# Side-chain changes in a nanobody against a thioesterase family protein

The nanobody covers a helical face and a neighbouring loop on its target, a thioesterase family protein from Gammaproteobacteria. This surface mixes aliphatic and aromatic side chains with arginines and acidic residues. All structures and outcomes here are computational predictions, not measurements.

Target sequence: MFEFHIDPRFSETDALGHINNTVLPVWFEAARADLFRLVHPRLTRDDWPMILASIKVDFIDQIHLGGGVTIRTGIQKIGTKSFTVEQQAFQHDKLVARGEAVLVWFDYRQQTSQPIPEEVRLLLQPHLLENSPA

Starting nanobody: QVQLVESGGGLVQPGGSLRLSCAASGFTFSNYYMTWVRQAPGKGPEWIATIFLLGLPLTADSTKGRFTISRDNAKNTLYLQMTSLKPEDTALYYCARNKHFFDPFFDYDYRGPGTQVTVSS

Co-folded model of the target and the binder:
């Protein structure tokens, strides 16, 4: 799994002094960066090959200002035209949130989904999580 | 209240280097993709680079390997390091805030006034 570290900031707290749940989609997006480098190493806008179709965020425990958060990112499943990213956020070695993101292989010029290229499937396969729900 | 202010432009000889800065204020900088655009005289705007929330860069083929976008979220500052400058890089360079961090089309809602870069011998 890829790992991403983030330090929560005071500006991210809610009125009760806990990290506002609305930051988690932003943190999970940032944590997908290594996956983007893996599947699109050119990193160009004109041939950007993915569109985000959906996200799910599970808020499991409160996240506190004191202490860093580690986000682990892997692949839950690989479909024909899409793949599902699994993300887990930990604070003090405790699972505090989970995320899922469905990314569709997409041609922006044609405005249509495309099958994931075989070379990309091979790059994703080593990051497929074992025993993940299908 | 959103402000973007560019600096670091100027006159430089071919082969030279410049680092552009964009100071951001009035919004939570770290929550936005940020973009550099240039506009040469008599031409339309040209996308140069976009940087994701925590530093993943997308770069235009025309400047890849010569220009590097970066950001410092603690300082609310966007950068463009330019090297191996050519006369065709002469343009007004401005930074822009991307409208949505999850929108793949990277539309902008605010831009700065720009800083002039002139490359001539």
């Amino acid at each position: 799994m890829f790992e991403f570290h983030i330090d929560p900031r005071f500006s991210e707290t809610d009125a009760l002094g806990h990290i506002n749940n609305t930051v988690l989609p932003v943190w999970f997006e940032a944590a997908r960066a290594d996956l983007f480098r893996l599947v699109h190493p050119r990193l160009t806008r004109d041939d950007w090959p993915m569109i985000l179709a959906s996200i799910k965020v599970d808020f499991i425990d409160q996240i506190h200002l004191g202490g860093g958060v580690t986000i682990r990112t892997g692949i839950q499943k690989i479909g024909t035209k899409s793949f599902t990213v699994e993300q887990q956020a930990f604070q003090h070695d405790k699972l505090v949130a989970r995320g899922e993101a469905v990314l569709v292989w997409f041609d922006y010029r044609q405005q249509t989904s495309q099958p994931i290229p075989e070379e990309v499937r091979l790059l994703l396969q080593p990051h497929l999580l074992e025993n993940s729900p299908a | 209240q959103v402000q973007l202010v560019e600096s670091g432009g100027g006159l430089v000889q071919p082969g030279g280097s410049l680092r552009l800065s964009c100071a951001a204020s009035g919004f939570t900088f770290s929550n936005y993709y940020m973009t550099w655009v240039r506009q040469a005289p008599g031409k339309g705007p040209e996308w140069i680079a976009t940087i994701f929330l925590l530093g993943l860069p997308l770069t235009a083929d025309s400047t890849k390997g010569r220009f590097t976008i970066s950001r410092d979220n603690a300082k609310n500052t966007l950068y463009l390091q330019m090297t191996s400058l050519k006369p065709e890089d002469t343009a007004l360079y401005y930074c822009a805030r991307n409208k949505h961090f999850f929108d793949p089309f990277f539309d902008y809602d605010y831009r700065g006034p720009g800083t002039q870069v002139t490359v001539s011998s």

Numbering runs sequentially along each chain, without an antibody scheme. Each trial changes the incumbent, the best binder so far, and is compared with it.

Trial 1. L56H replaces a CDR2 leucine resting against target A33, F36 and R37. Predicted binding is greatly reduced. The variant has no reliable placement, possibly because polar histidine suits this largely nonpolar helical patch poorly.

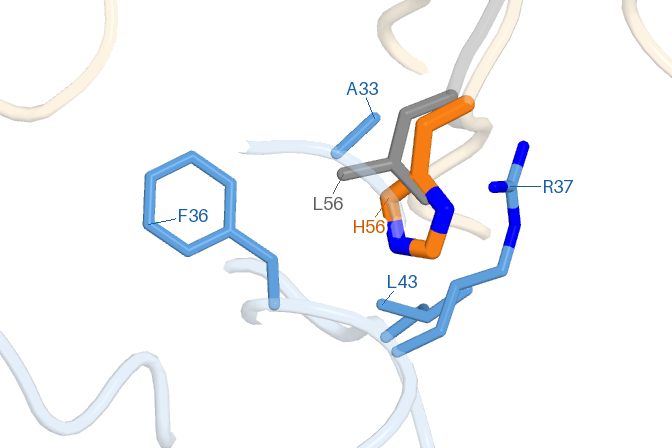
L56H overlaid on the incumbent's pose near target A33, F36 and R37, with the old side chain gray, the new orange and target residues blue. Here and below, any dashes link polar atoms that lie close in one sampled model; the text goes by what most predictions agree on, which may be fewer bonds.

Trial 2. S30N/F52P/F101Y alters all three CDRs: S30 has no stable partner, F52 touches target F36 and W48, and F101 touches target V26. The set is predicted to be very damaging. No dependable complex emerges. Proline removes an aromatic ring and constrains the backbone, making it a suspect, but its effect is not isolated.

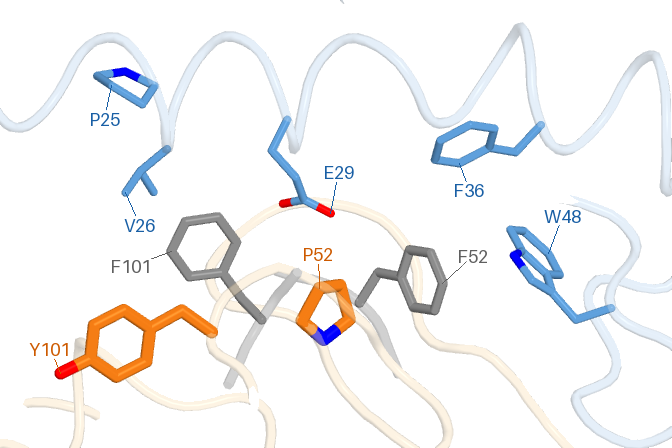
F101Y and F52P with target V26, F36 and W48.

Trial 3. L56F/L58V/F101L changes the leucine on target A33, F36 and R37, the leucine on target L43 and W48, and the phenylalanine on target V26. Predicted binding is essentially unchanged, and the starting design stays. F56 adds target L43, V58 meets target T44 and W48, and L101 has no lasting contact. Gains and losses may cancel.

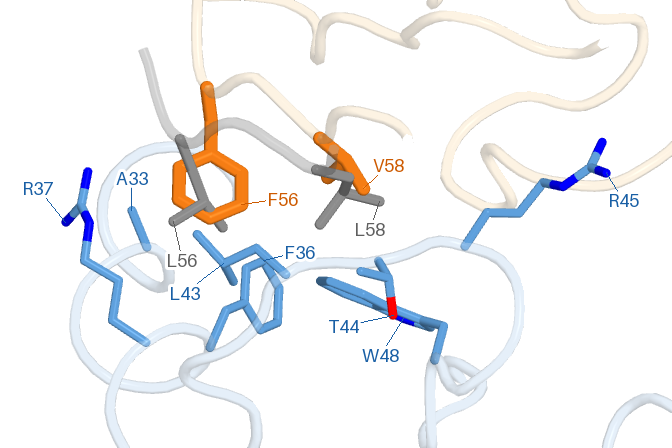
L56F and L58V with target F36, L43, T44 and W48.

Trial 4. F106G removes a CDR3 ring lying against target R45. Predicted binding is improved, and the change is carried forward. G106 makes no persistent contact here, so direct contacts do not explain the gain. Glycine may relieve crowding or let the loop bend more favorably.

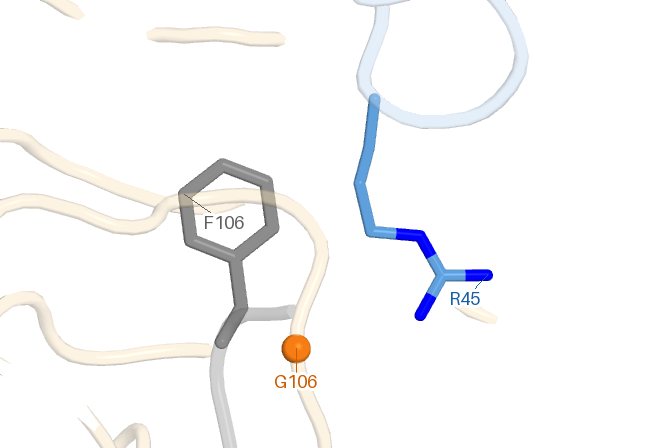
F106G beside target R45.

Trial 5. H100R/F101T/F105M also falls in CDR3. In the incumbent, H100 and F101 lack stable partners, while F105 touches target R45, D46 and Y108. The combination is predicted to be advantageous and becomes the incumbent. R100 and T101 remain unengaged, M105 lies against target R45, W48 and Y108, and the binder's P104 backbone gains a hydrogen bond to target R45. Flexible methionine may seat the loop better, although the credit belongs to the set.

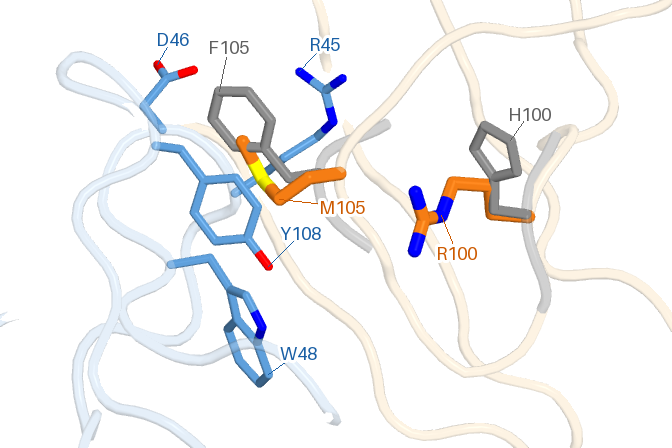
F105M and H100R with target R45, D46, W48 and Y108.

Trial 6. F52H changes the CDR2 ring that now meets target E29, F36 and W48. Predicted binding is sharply reduced. The binder cannot be placed with confidence, suggesting that the two target aromatics need a larger, less polar partner than histidine.

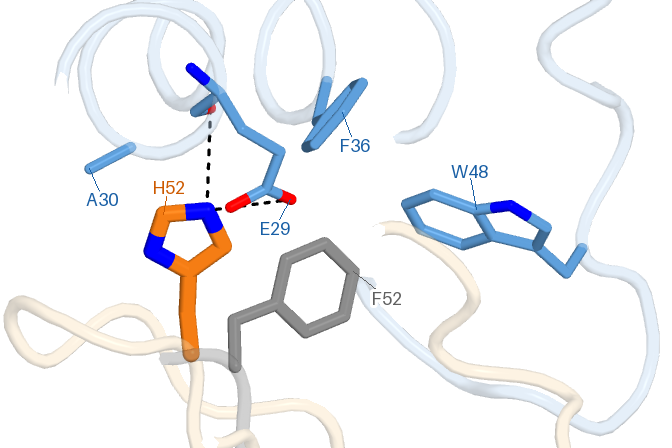
F52H with target E29, F36 and W48.

Trial 7. L56R puts a positive charge where leucine touches target A33, F36 and R37. This is predicted to be highly damaging. No convincing bound arrangement results. Repulsion from target R37 may contribute, but alongside L56H, the simpler inference is that this site prefers a hydrophobic residue.

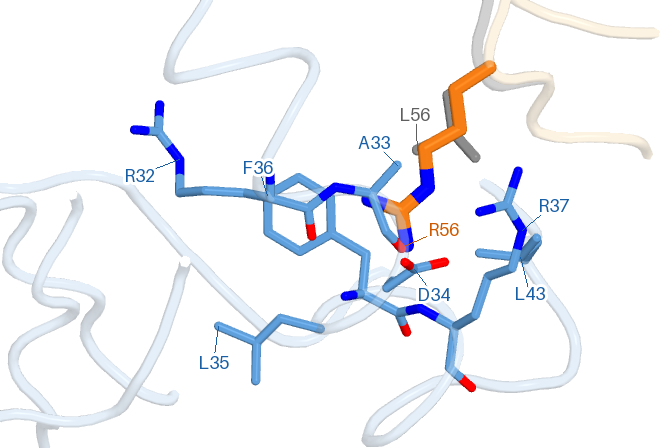
L56R superimposed on the incumbent's pose near target A33, F36 and R37.

Trial 8. L54E puts an acid in place of the CDR2 leucine touching target V26 and A30. Predicted binding is improved, and E54 joins the incumbent. It keeps the contact with target A30 and forms a salt bridge with target R9. That attraction apparently outweighs the nearby negative charge of target E12.

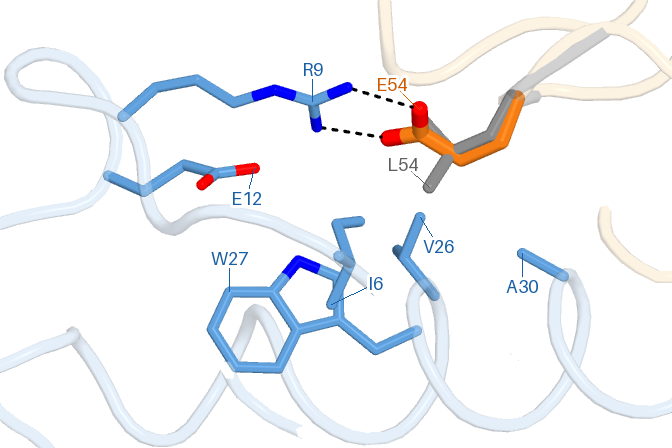
L54E with target R9, E12, V26 and A30.

Trial 9. T59Y/F102Y/M105F alters three contact residues. T59 shares a backbone hydrogen bond with target L43, F102 covers target P25, V26, E29 and L52, and M105 meets target R45, W48 and Y108. Predicted binding is much reduced. Without a trustworthy complex the cause is unclear, though added bulk or a buried hydroxyl at 102 could be responsible.

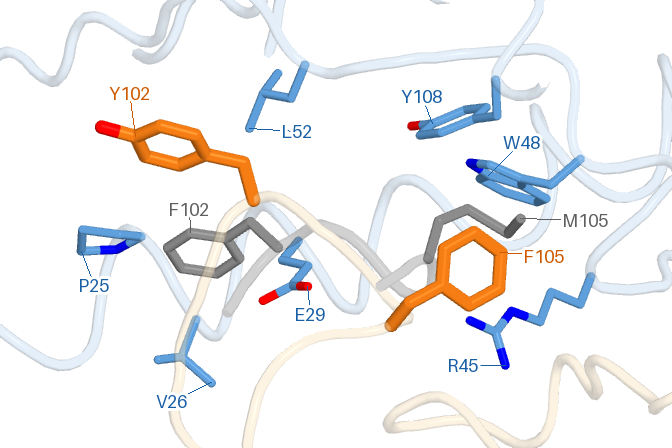
M105F and F102Y with target P25, V26, W48, L52 and Y108.

Trial 10. M105L introduces a branch into the side chain lying on target R45, W48 and Y108. The change is predicted to be severely damaging. Leucine keeps those partners, but the binder's P104 loses its hydrogen bond to target R45, and its W47 and L58 leave target T44. New contacts, including a hydrogen bond from the binder's own Y108 to target R45, do not compensate. Branching may shift how the binder sits on the target loop.

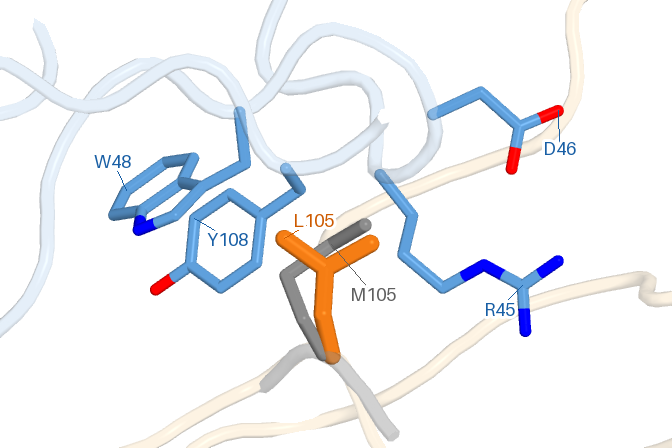
M105L with target R45, W48 and Y108.

Trial 11. L58V shortens the CDR2 residue spanning target L43, T44, R45 and W48. Predicted binding is strongly reduced, and the binder's position becomes uncertain. Valine may not reach across this loop. It is tolerated in trial 3, perhaps because F56 covers target L43 there or because the rest of that binder differs.

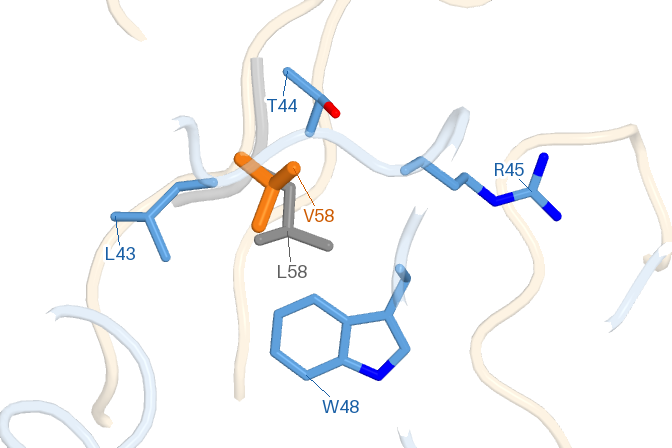
L58V overlaid on the incumbent's pose beside target L43, T44, R45 and W48.

Trial 12. T50S removes a methyl group from a CDR2 residue that only grazes target R45. It is predicted to be very damaging. Serine grazes the same residue, so the contacts offer no explanation. The methyl may support the binder's own structure.

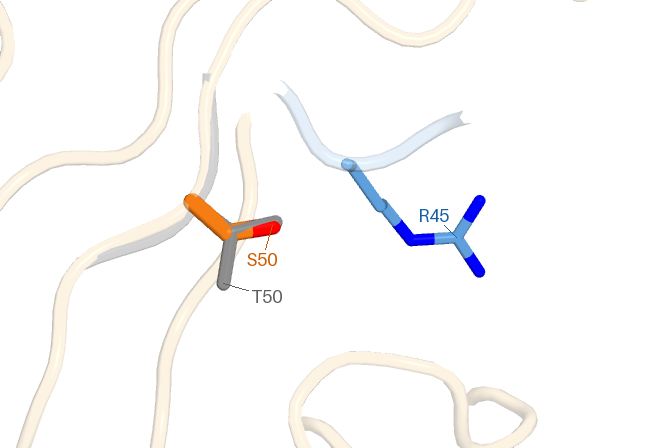
T50S near target R45.

Trial 13. E54Q/D103I/M105L changes the acid paired with target R9, the aspartate hydrogen-bonded to target Y108, and the methionine on target R45, W48 and Y108. Predicted binding is greatly reduced. No reliable complex is found. Losing both acids may matter, but M105L alone already carries a large predicted cost.

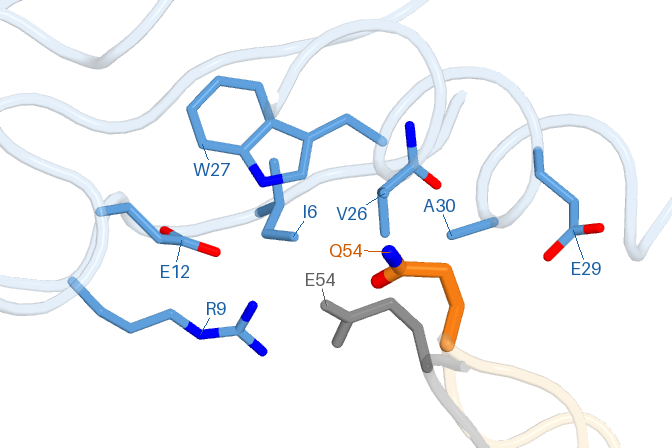
E54Q superimposed on the incumbent's pose near target R9, E12 and A30.

Trial 14. Y33K/L58F/D103G replaces the CDR1 tyrosine hydrogen-bonded to target E29, the leucine spanning the target loop, and the aspartate bonded to target Y108. Together they are predicted to be highly damaging. The binding geometry is unresolved. Lysine could in principle pair with target E29, but lost hydrogen bonds or crowding at 58 may dominate.

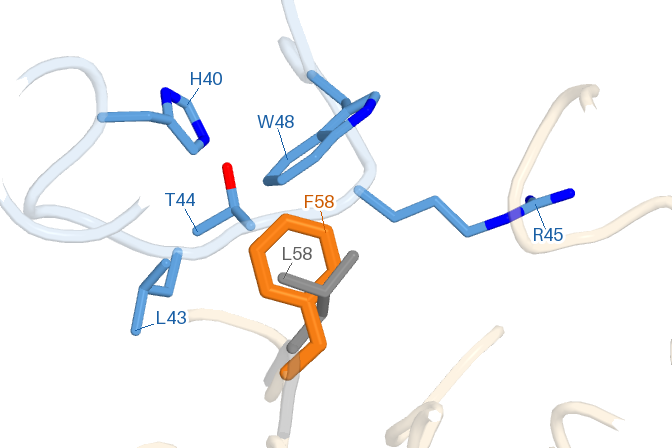
L58F laid over the incumbent's pose beside target L43, T44, R45 and W48.

Trial 15. F52L/E54Y/D103M changes the ring on target E29, F36 and W48 and the acids that engage target R9 and Y108. Predicted binding is steeply reduced. L52 retains only target F36, Y54 lies against target F4, I6 and A30, and M103 reaches target F36, W48, M50 and I51. The new nonpolar contacts seem unable to replace the lost salt bridge, hydrogen bond and aromatic packing.

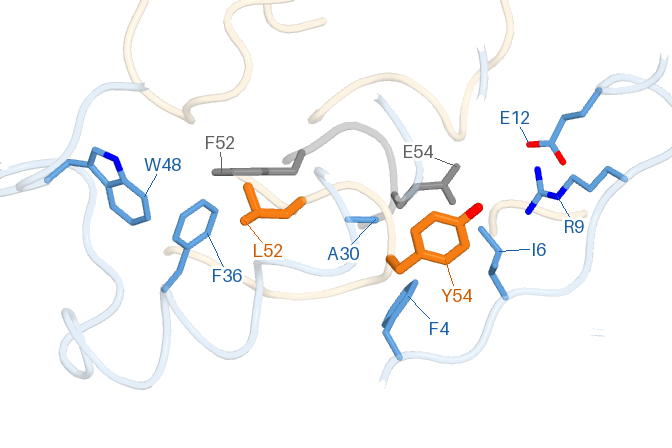
E54Y and F52L with target F4, I6, R9, F36 and W48.

Trial 16. Y33H substitutes a smaller ring for the tyrosine that both leans on and hydrogen-bonds to target E29. This is predicted to be severely damaging. Histidine keeps a hydrogen bond but loses the packing, while the binder's F52 leaves target E29 and its E54 loses the bridge to target R9. Tyrosine probably helps position these neighbours.

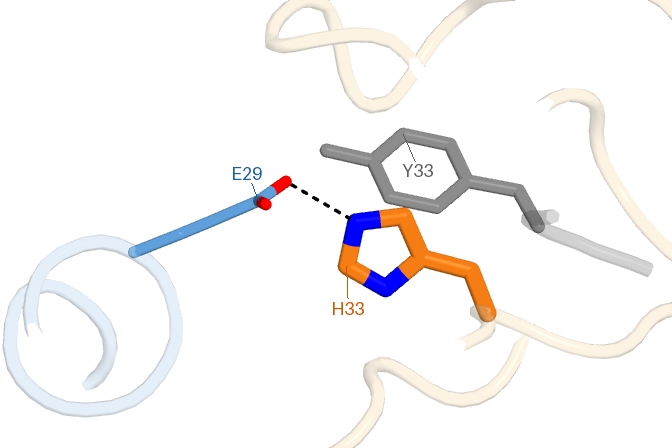
Y33H beside target E29.

Trial 17. L58W enlarges the side chain nestled among target L43, T44, R45 and W48. Predicted binding is much reduced, with no well-defined complex. Taken with L58V, this suggests that the site is closely matched to leucine's size in the incumbent.

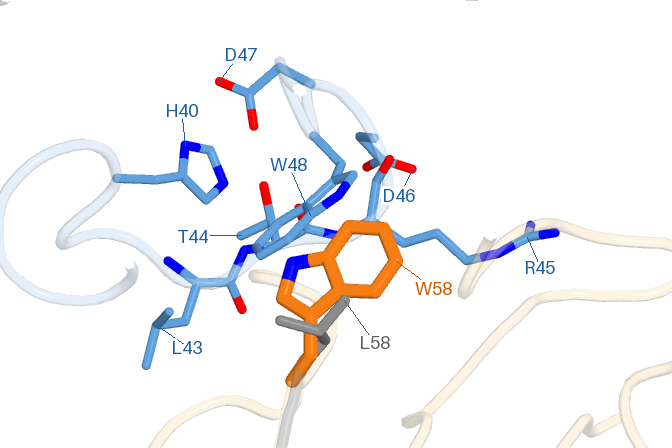
L58W overlaid on the incumbent's pose near target L43, T44, R45 and W48.

Trial 18. E54Y/D103E/M105F changes the partner of target R9, the aspartate bonded to target Y108, and the methionine on target R45, W48 and Y108. The set is predicted to be very damaging. Y54 trades the salt bridge for hydrogen bonds to target E12 and W27, E103 touches target Y108 without a hydrogen bond, and F105 exchanges target W48 for D46. The binder's P104 and G106 both lose backbone hydrogen bonds to target R45, suggesting that CDR3 sits less well.

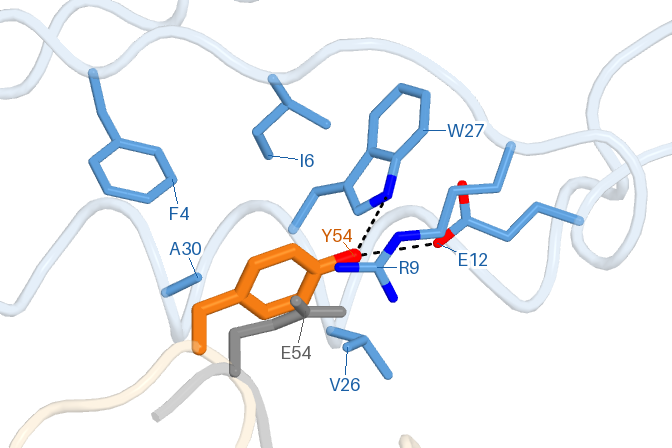
E54Y with target R9, E12, V26, W27 and A30.

The best design in the series is the incumbent from trial 8, carrying L54E/H100R/F101T/F105M/F106G. Its predicted binding is greatly improved over the start, and its interface is modelled with confidence.

Final nanobody: QVQLVESGGGLVQPGGSLRLSCAASGFTFSNYYMTWVRQAPGKGPEWIATIFLEGLPLTADSTKGRFTISRDNAKNTLYLQMTSLKPEDTALYYCARNKRTFDPMGDYDYRGPGTQVTVSS

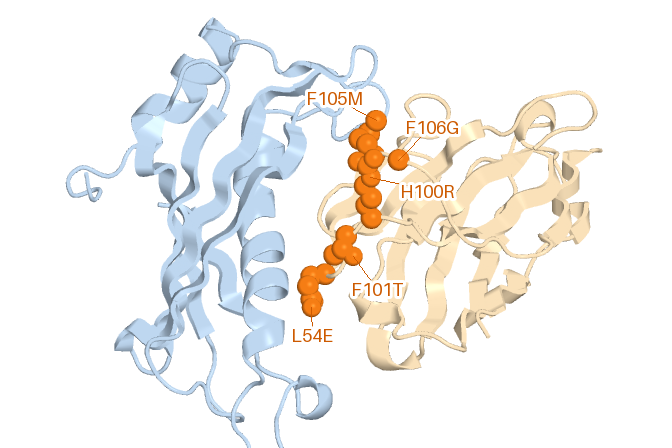
The final complex, with the target pale blue, the binder pale orange and side chains that differ from the start as orange spheres.

## What this target wants from a binder

The predictions favor a hydrophobic CDR2 core: phenylalanine at 52 against target F36 and W48, a nonpolar residue at 56 over target A33 and F36, and leucine at 58 across the target loop from L43 to W48. Beside this core, they favor tyrosine at 33 on target E29 and glutamate at 54 within reach of target R9.

In CDR3, the favored arrangement has methionine at 105 and glycine at 106, with the backbone hydrogen-bonding to target R45. The binder's F102 covers target P25, V26 and L52, and its D103 bonds to target Y108, though neither is changed alone. Framework residues W47, D61 and K64 also contact the target loop but are untested.

The predictions argue against polar or charged residues at binder positions 52 and 56, resizing 58 on its own, and the seemingly mild Y33H, T50S and M105L. On this surface, keeping the same partners or adding new ones does not ensure that predicted binding holds.